Engineer: Which surface of the target does the binder cover?

Analyst: A largely hydrophobic face formed by neighbouring helices of a bacterial acetyltransferase, with an exposed tryptophan and flanking arginines. The 87-residue minibinder lays its first helix along it, helped by a loop and its second helix. Every structure and binding outcome here is computed rather than measured.

Engineer: The target sequence is: MNNTKVAETIRLACLEAALEAYENAGISGLCAEGRWECAVQAIRDLNLESILSTPDSAHKDKSDISN

The starting binder is: SLEKKIKKLEKELEELKSAIQMLKAYRTQLNAMEEMFEMPGGAPEDTKEEVKEEKKELEESLDKAKKEYKKKEKELEKLEKELEELN

Backbone model:
């Protein structure tokens, strides 16, 4: 269903962004708590409008707004 | 005019529908944060409670937006019937 696909797309984008930020923070030398905070911030920084404006597009697509 | 009112209301419904979809997307984002609370090094207790409060406020806003949508939808239906009777 369309709403289920959108929700899963957002969830996967959130988890991917969080894991990437966690890893990058570790490379930068942050402690585990600092890495976690970066991961949460990455989720908060997601551009949800771009995901919603791409009806049949997959997940981590750049929005038309970025263009 | 009646047609002008109908067009205005249709625009308001579309805007409200978009707002509801954004609120649902935000809810999904908060749910993903809660999934992360299960990971090693998880969130401090204050952060968990903050997200819990954000979800509560979000559900209230979503309920309010859905009720407003239904109210305007009924008003639109009434106006469309009035226009049809004039034609």
């Amino acid at each position: 269903m369309n709403n289920t696909k959108v929700a899963e797309t957002i969830r996967l984008a959130c988890l991917e962004a969080a894991l990437e930020a966690y890893e990058n923070a570790g490379i930068s030398g942050l402690c585990a708590e600092g890495r976690w905070e970066c991961a949460v911030q990455a989720i908060r920084d997601l551009n949800l409008e771009s995901i919603l404006s791409t009806p049949d597009s997959a997940h981590k697509d750049k929005s038309d707004i970025s263009n | 005019s009646l047609e002008k009112k109908i067009k205005k209301l249709e625009k308001e419904l579309e805007e409200l529908k978009s707002a509801i979809q954004m609120l649902k997307a935000y809810r999904t984002q908060l749910n993903a944060m809660e999934e992360m609370f299960e990971m090693p090094g998880g969130a401090p207790e204050d952060t968990k409670e903050e997200v819990k409060e954000e979800k509560k406020e979000l559900e209230e806003s979503l309920d309010k937006a859905k009720k407003e949508y239904k109210k305007k939808e009924k008003e639109l239906e009434k106006l469309e019937k009035e226009l049809e009777e004039l034609n």

Each step alters the incumbent, the best design so far. Does p.Met36Phe strengthen the binder's hold?

Analyst: Yes, it strengthens predicted binding and is carried forward. On the first helix, methionine touches target Leu15 and Ala18. Phenylalanine gives up Leu15 but settles among target Ala18, Leu19, Tyr22, Trp36 and Ala39, while binder Phe37 gains target Val40. The ring probably fills this partly aromatic hollow better.

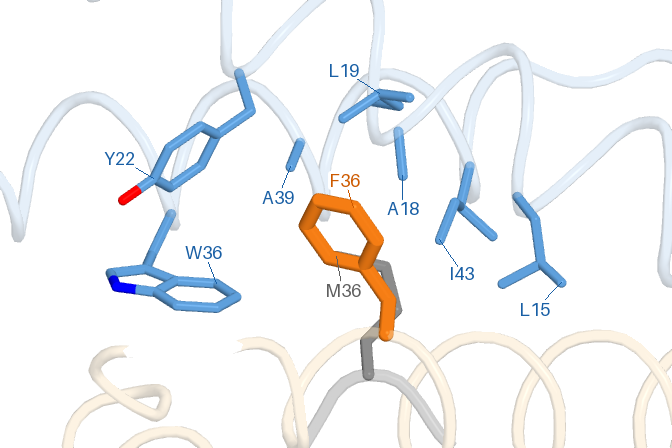
Replacement p.Met36Phe, old side chain gray and new orange, with target residues including Ala18, Leu19, Tyr22 and Trp36 in blue. Dashes in these pictures mark polar contacts in a single prediction; only those that persist from model to model count as bonds in the text.

Engineer: Any binding penalty from p.Met22Val?

Analyst: Yes, a large predicted penalty, so methionine stays. From the first helix it rests against target Glu49 and Leu52, whereas valine only grazes Leu52. The shorter, branched side chain seems unable to span the gap.

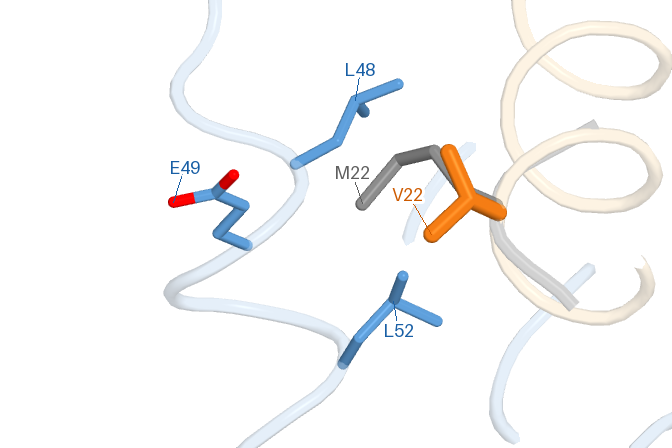
Replacement p.Met22Val beside target Leu48, Glu49 and Leu52.

Engineer: Is p.Lys24Glu with p.Phe37Met bad news for binding?

Analyst: Yes, very bad news in the prediction, and both are dropped. On the first helix, Lys24 hydrogen-bonds to the backbone of target Asp64 and touches Ile65 and Asn67; glutamate finds no lasting partner. Binder Met37 keeps phenylalanine's contact with target Trp36 but loses Val40. Either loss could be responsible.

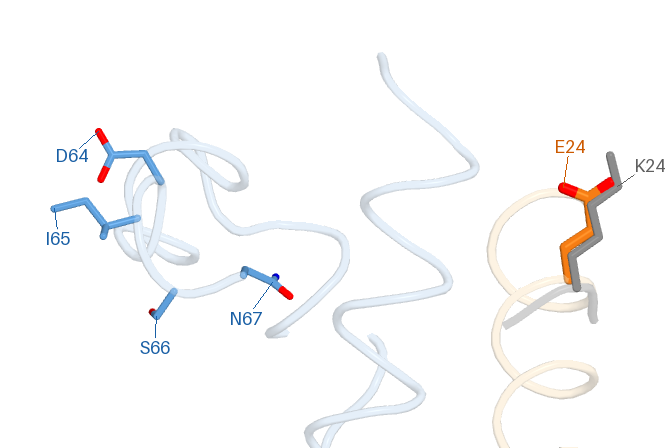
Replacement p.Lys24Glu near target Asp64, Ile65 and Asn67.

Engineer: If the binder carried p.Glu35Trp and p.Thr47Asn, would binding get stronger?

Analyst: No, it is predicted to weaken sharply, so the incumbent stands. Glu35, on the binder's first helix, forms a salt bridge with target Arg11 and touches Leu15. Thr47, on the second, brushes target Glu37 and Val40. The variant cannot be placed reliably, so blaming the removed charge is only a guess.

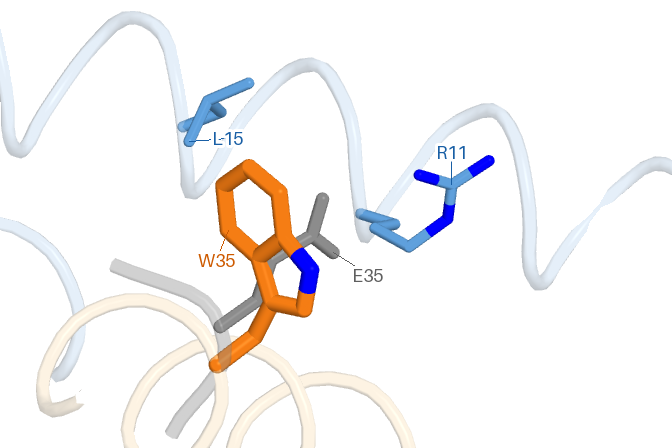
Replacement p.Glu35Trp with target Arg11 and Leu15.

Engineer: How does p.Lys17Tyr with p.Gln29Met look?

Analyst: Promising: modelled binding improves, and both first-helix replacements are kept. Binder Lys17 hardly reaches target Lys62, while tyrosine lies against target Lys60, Asp64 and Ile65, hydrogen-bonding to Asp64 and the His59 backbone. Binder Met29 gives up glutamine's hydrogen bond to the target Ile43 backbone, retains packing with Cys14 and Ile43, and adds Leu48, a plausible match for a nonpolar chain. Binder Glu73 also gains a salt bridge with target Lys62. Neither replacement can be credited alone.

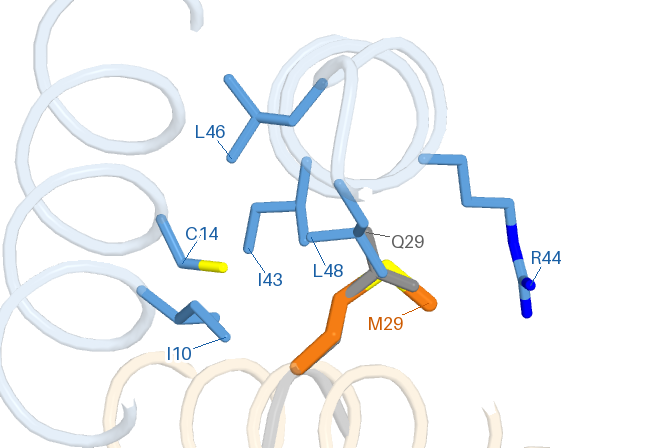
Replacement p.Gln29Met among target Cys14, Ile43 and Leu48.

Engineer: Does p.Met22Phe strengthen the hold?

Analyst: No, computed binding gets far weaker, and methionine remains. Both side chains reach from the first helix to target Leu48, Glu49 and Leu52, so the contacts do not explain it. Given the valine result, this site may need both length and flexibility.

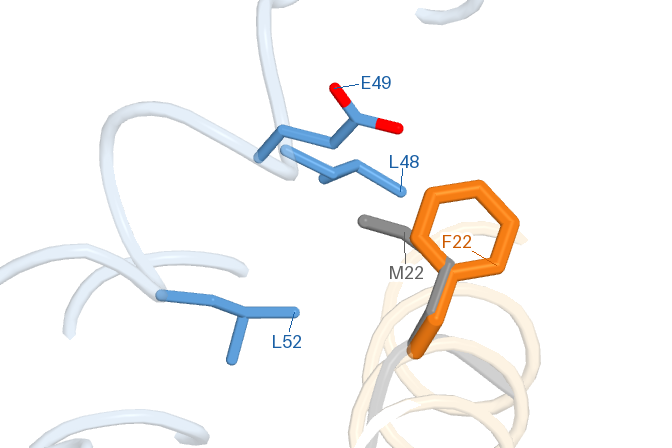
Replacement p.Met22Phe beside target Leu48, Glu49 and Leu52.

Engineer: Any penalty from p.Ala25Ser with p.Met33Thr?

Analyst: Yes, a heavy predicted one, and neither is kept. On the binder's first helix, Ala25 meets target Leu48 and Leu52, and Met33 covers target Val40, Ile43 and Arg44. The variant has no dependable bound structure. Hydroxyl groups may suit these mostly greasy surfaces poorly, but the effects cannot be separated.

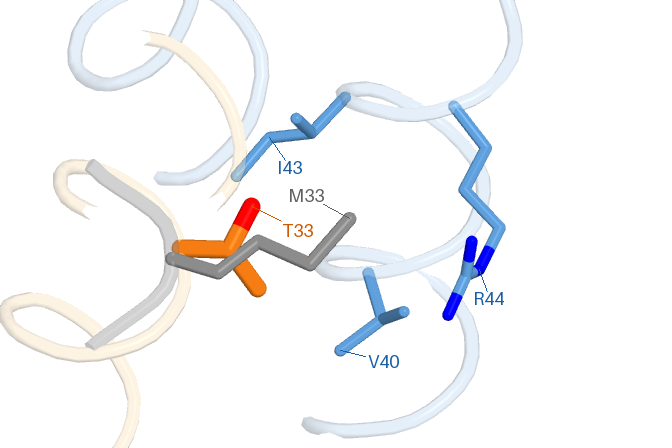
Replacement p.Met33Thr, laid onto the earlier design's pose, with target Val40, Ile43 and Arg44.

Engineer: Is p.Tyr26Leu with p.Glu35Gln bad news?

Analyst: Yes, expected binding falls steeply, so the incumbent stays. Tyr26, on the first helix, only skims target Arg44 and Leu48. Glutamine resembles binder Glu35 in shape but lacks the charge that pairs with target Arg11. Both steps removing that charge fare badly, which suggests it matters, though each includes another replacement and leaves the binder's placement uncertain.

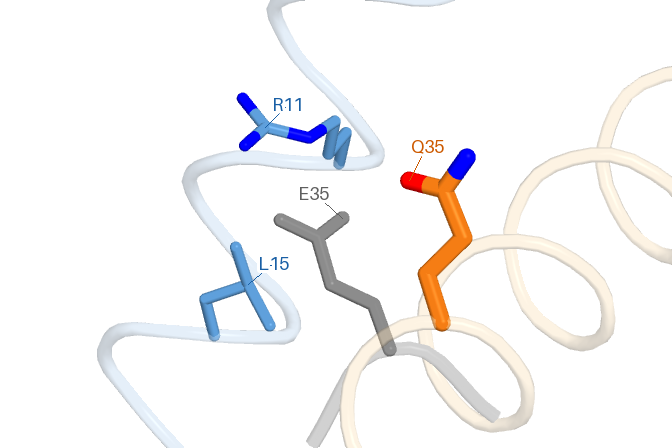
Replacement p.Glu35Gln, laid onto the earlier design's pose, with target Arg11 and Leu15.

Engineer: With p.Thr47Met, would binding get stronger?

Analyst: Yes, it is predicted to, and this becomes the incumbent. From the second helix, threonine scarcely reaches target Val40, while methionine lies across target Trp36, Glu37 and Val40. The longer nonpolar chain probably extends the hydrophobic cover around the tryptophan.

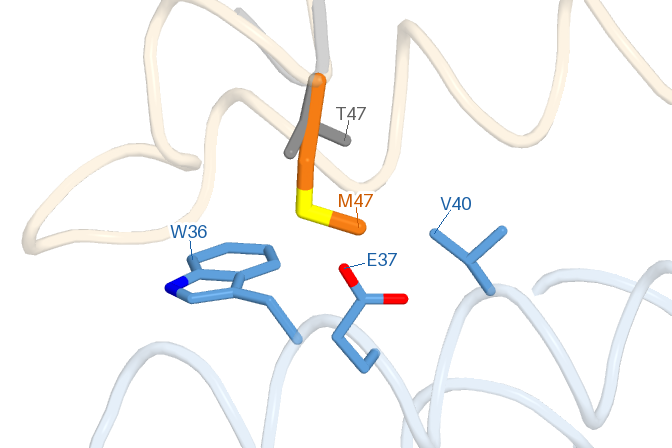
Replacement p.Thr47Met with target Trp36, Glu37 and Val40.

Engineer: How does p.Glu14Asp look?

Analyst: Unremarkable, with predicted binding about unchanged, so it is not adopted. On the first helix, glutamate's faint contact with target Lys60 becomes a salt bridge from aspartate. Competition from water may leave such a pair worth little.

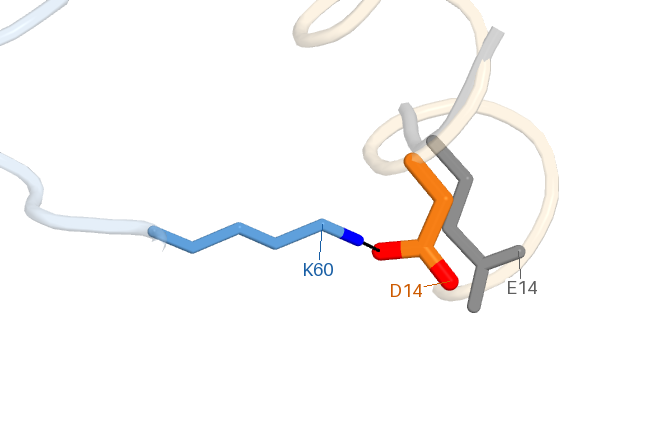
Replacement p.Glu14Asp near target Lys60.

Engineer: Does p.Ser18Asp strengthen the hold?

Analyst: No, modelled binding stays roughly where it is, and serine remains. This first-helix serine has no stable partner, while aspartate forms a salt bridge with target Lys60. However, binder Asp46 comes near the like-charged target Glu33, and binder Met39 loses target Trp36, perhaps offsetting any gain.

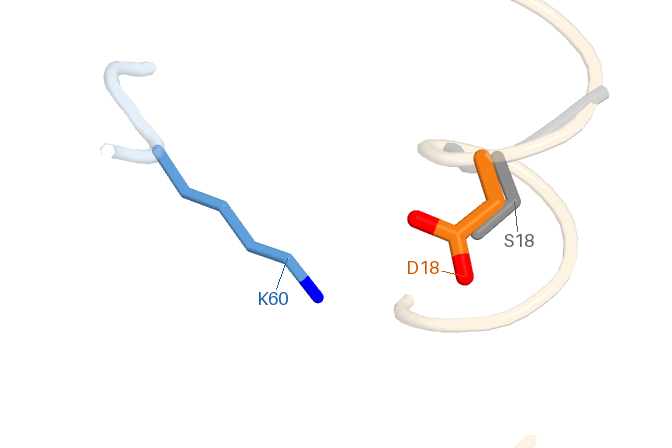
Replacement p.Ser18Asp near target Lys60.

Engineer: Any penalty from p.Lys66Gln?

Analyst: None predicted, and no bonus either, so lysine stays. Both residues touch target Ile65 from the second helix, and the hydrogen bond shifts from the backbone of target Ser66 to that of Ile65. It looks like an even trade.

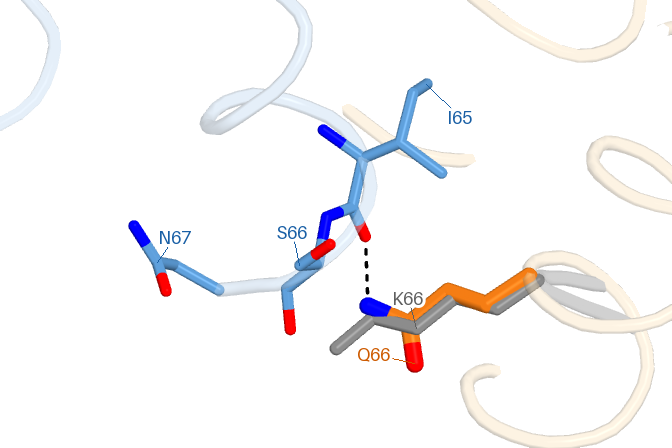
Replacement p.Lys66Gln with target Ile65, Ser66 and Asn67.

Engineer: Is p.Gln21Arg bad news?

Analyst: Neither good nor bad in the prediction, and the incumbent holds. On the first helix, glutamine lightly brushes target Asn3, Leu52, Asp64 and Ile65. Arginine leans on target Leu52 and hydrogen-bonds to the Ser57 backbone, but binder Lys66 loses its bond to target Ser66. These changes may cancel.

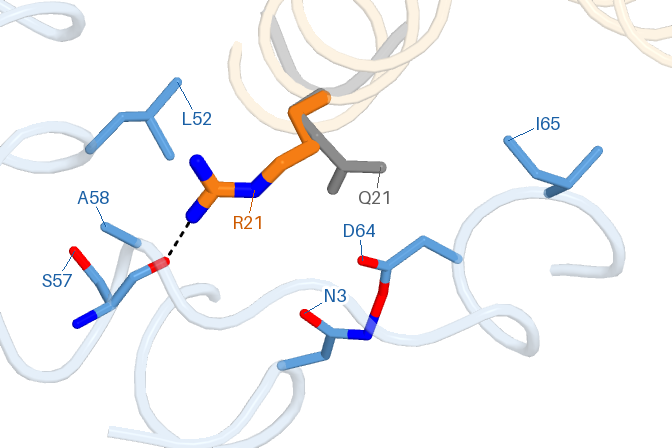
Replacement p.Gln21Arg among target Leu52, Ser57, Asp64 and Ile65.

Engineer: If the binder carried p.Ala32Tyr, would binding get stronger?

Analyst: No, it is expected to weaken greatly, so alanine is retained. Its methyl group sits on the first helix directly against target Cys14. With tyrosine, no trustworthy arrangement emerges; the ring probably lacks room where the helices approach closely.

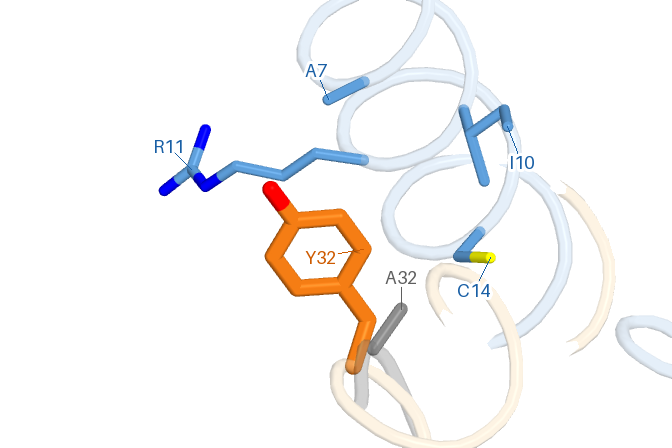
Replacement p.Ala32Tyr with target Ile10, Arg11 and Cys14.

Engineer: How does p.Thr28Met look?

Analyst: Unremarkable: computed binding is much the same, and threonine stays. From the first helix it touches target Ala7, Ile10 and Arg11. Methionine exchanges Arg11 for target Val6, apparently shifting the packing without improving it.

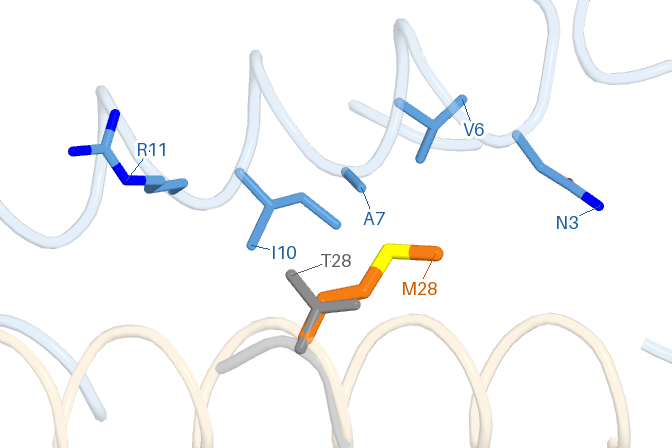
Replacement p.Thr28Met among target Val6, Ala7, Ile10 and Arg11.

Engineer: Does p.Met47Leu strengthen the hold?

Analyst: No, predicted binding stays roughly level, so methionine remains on the second helix. Leucine keeps target Trp36 and Val40 but loses Glu37. That suggests the hydrophobic partners are what count here, and either side chain can cover them.

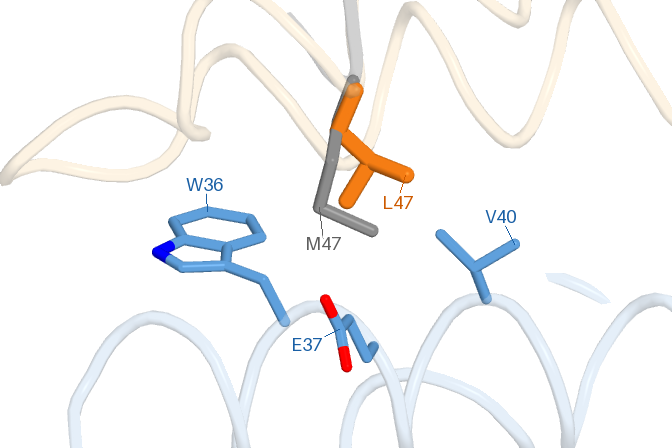
Replacement p.Met47Leu with target Trp36, Glu37 and Val40.

Engineer: Any penalty from p.Phe37Tyr?

Analyst: Yes, a predicted penalty, and phenylalanine is kept. Both rings reach target Trp36 and Val40 from the first helix, so those contacts offer no explanation. The hydroxyl may be costly to bury. Binder Asp46 also nears target Glu33, although that happens with p.Ser18Asp without a net cost.

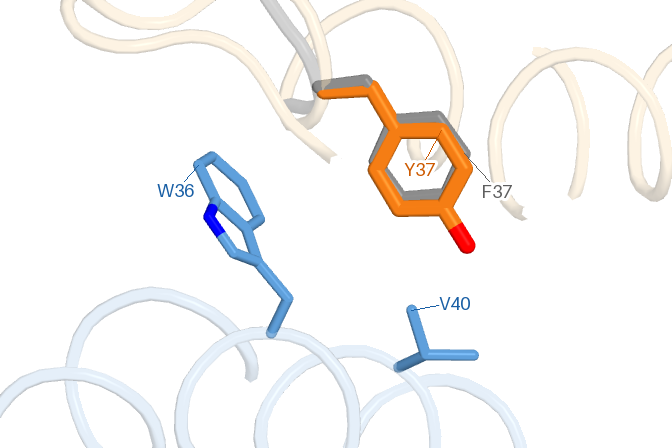
Replacement p.Phe37Tyr beside target Trp36 and Val40.

Engineer: Is p.Ala25Phe with p.Met29Trp bad news?

Analyst: Yes, modelled binding is far worse, and both are discarded. On the binder's first helix, Ala25 meets target Leu52, and Met29 fits among target Cys14, Ile43 and Leu48. The variant's position is unresolved. Crowding is plausible, from either large ring or both.

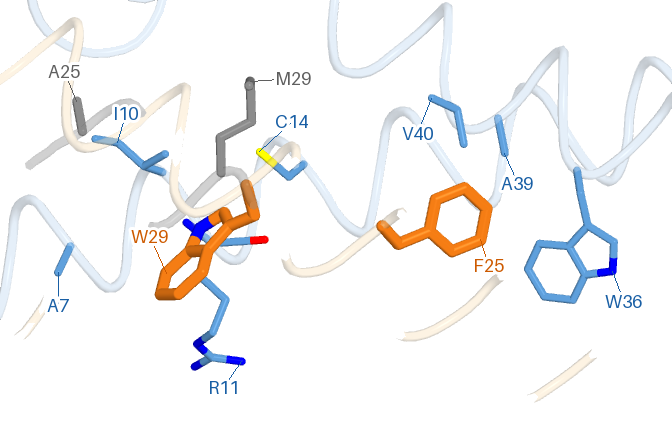
Replacements p.Met29Trp and p.Ala25Phe, with target residues including Ile10, Cys14, Trp36 and Val40.

Engineer: With p.Ser18Asp and p.Met33Ile, would binding get stronger?

Analyst: No, it is predicted to stay about the same, and neither first-helix replacement is adopted. Isoleucine keeps methionine's contacts with target Val40, Ile43 and Arg44. Aspartate again pairs with target Lys60, with the same changes at binder Asp46 and Met39. Since p.Ser18Asp alone is neutral, isoleucine appears tolerated.

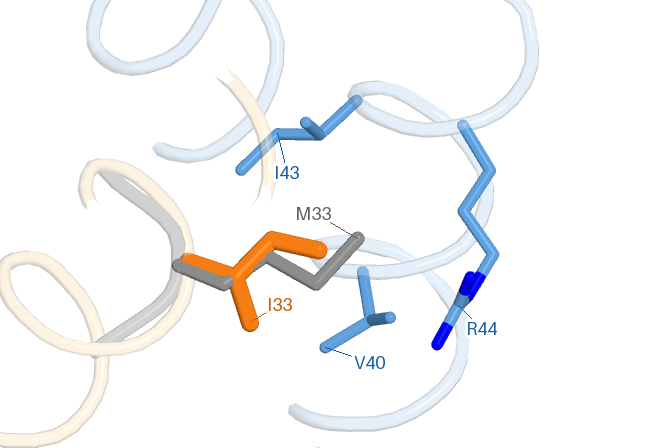
Replacement p.Met33Ile with target Val40, Ile43 and Arg44.

Engineer: Which design is best overall?

Analyst: The one carrying p.Lys17Tyr, p.Gln29Met, p.Met36Phe and p.Thr47Met. Its predicted binding is far better than the starting binder's, and its interface is modelled with confidence.

Its sequence is: SLEKKIKKLEKELEELYSAIQMLKAYRTMLNAMEEFFEMPGGAPEDMKEEVKEEKKELEESLDKAKKEYKKKEKELEKLEKELEELN

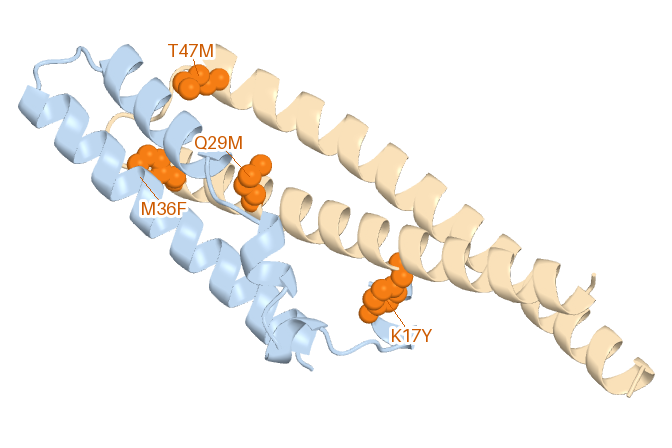
The whole final complex, target pale blue and binder pale orange, with side chains that differ from the start as orange spheres.

Engineer: What does this target want from a binder?

Analyst: The predictions favor a closely fitted hydrophobic stripe along the binder's first helix. The clearest gains lie around target Trp36: phenylalanine at binder position 36, and methionine or leucine at 47 on the second helix, with binder Phe37 alongside. Elsewhere on the stripe, they favor methionine at 22 and small alanine at 32, and are consistent with alanine at 25, methionine at 29, and methionine or isoleucine at 33.

At the edges, the favored design pairs binder Glu35 with target Arg11, and uses binder Tyr17 and Lys24 to hydrogen-bond to the target's C-terminal stretch, though the outcomes supporting these all come from paired replacements.

The predictions argue against valine or phenylalanine at binder position 22, tyrosine at 32 or 37 and, less certainly, large rings at 25 and 29 or small polar residues at 25 and 33. Extra salt bridges to target Lys60 bring no computed benefit. What they favor most is nonpolar side chains sized to the space the target offers.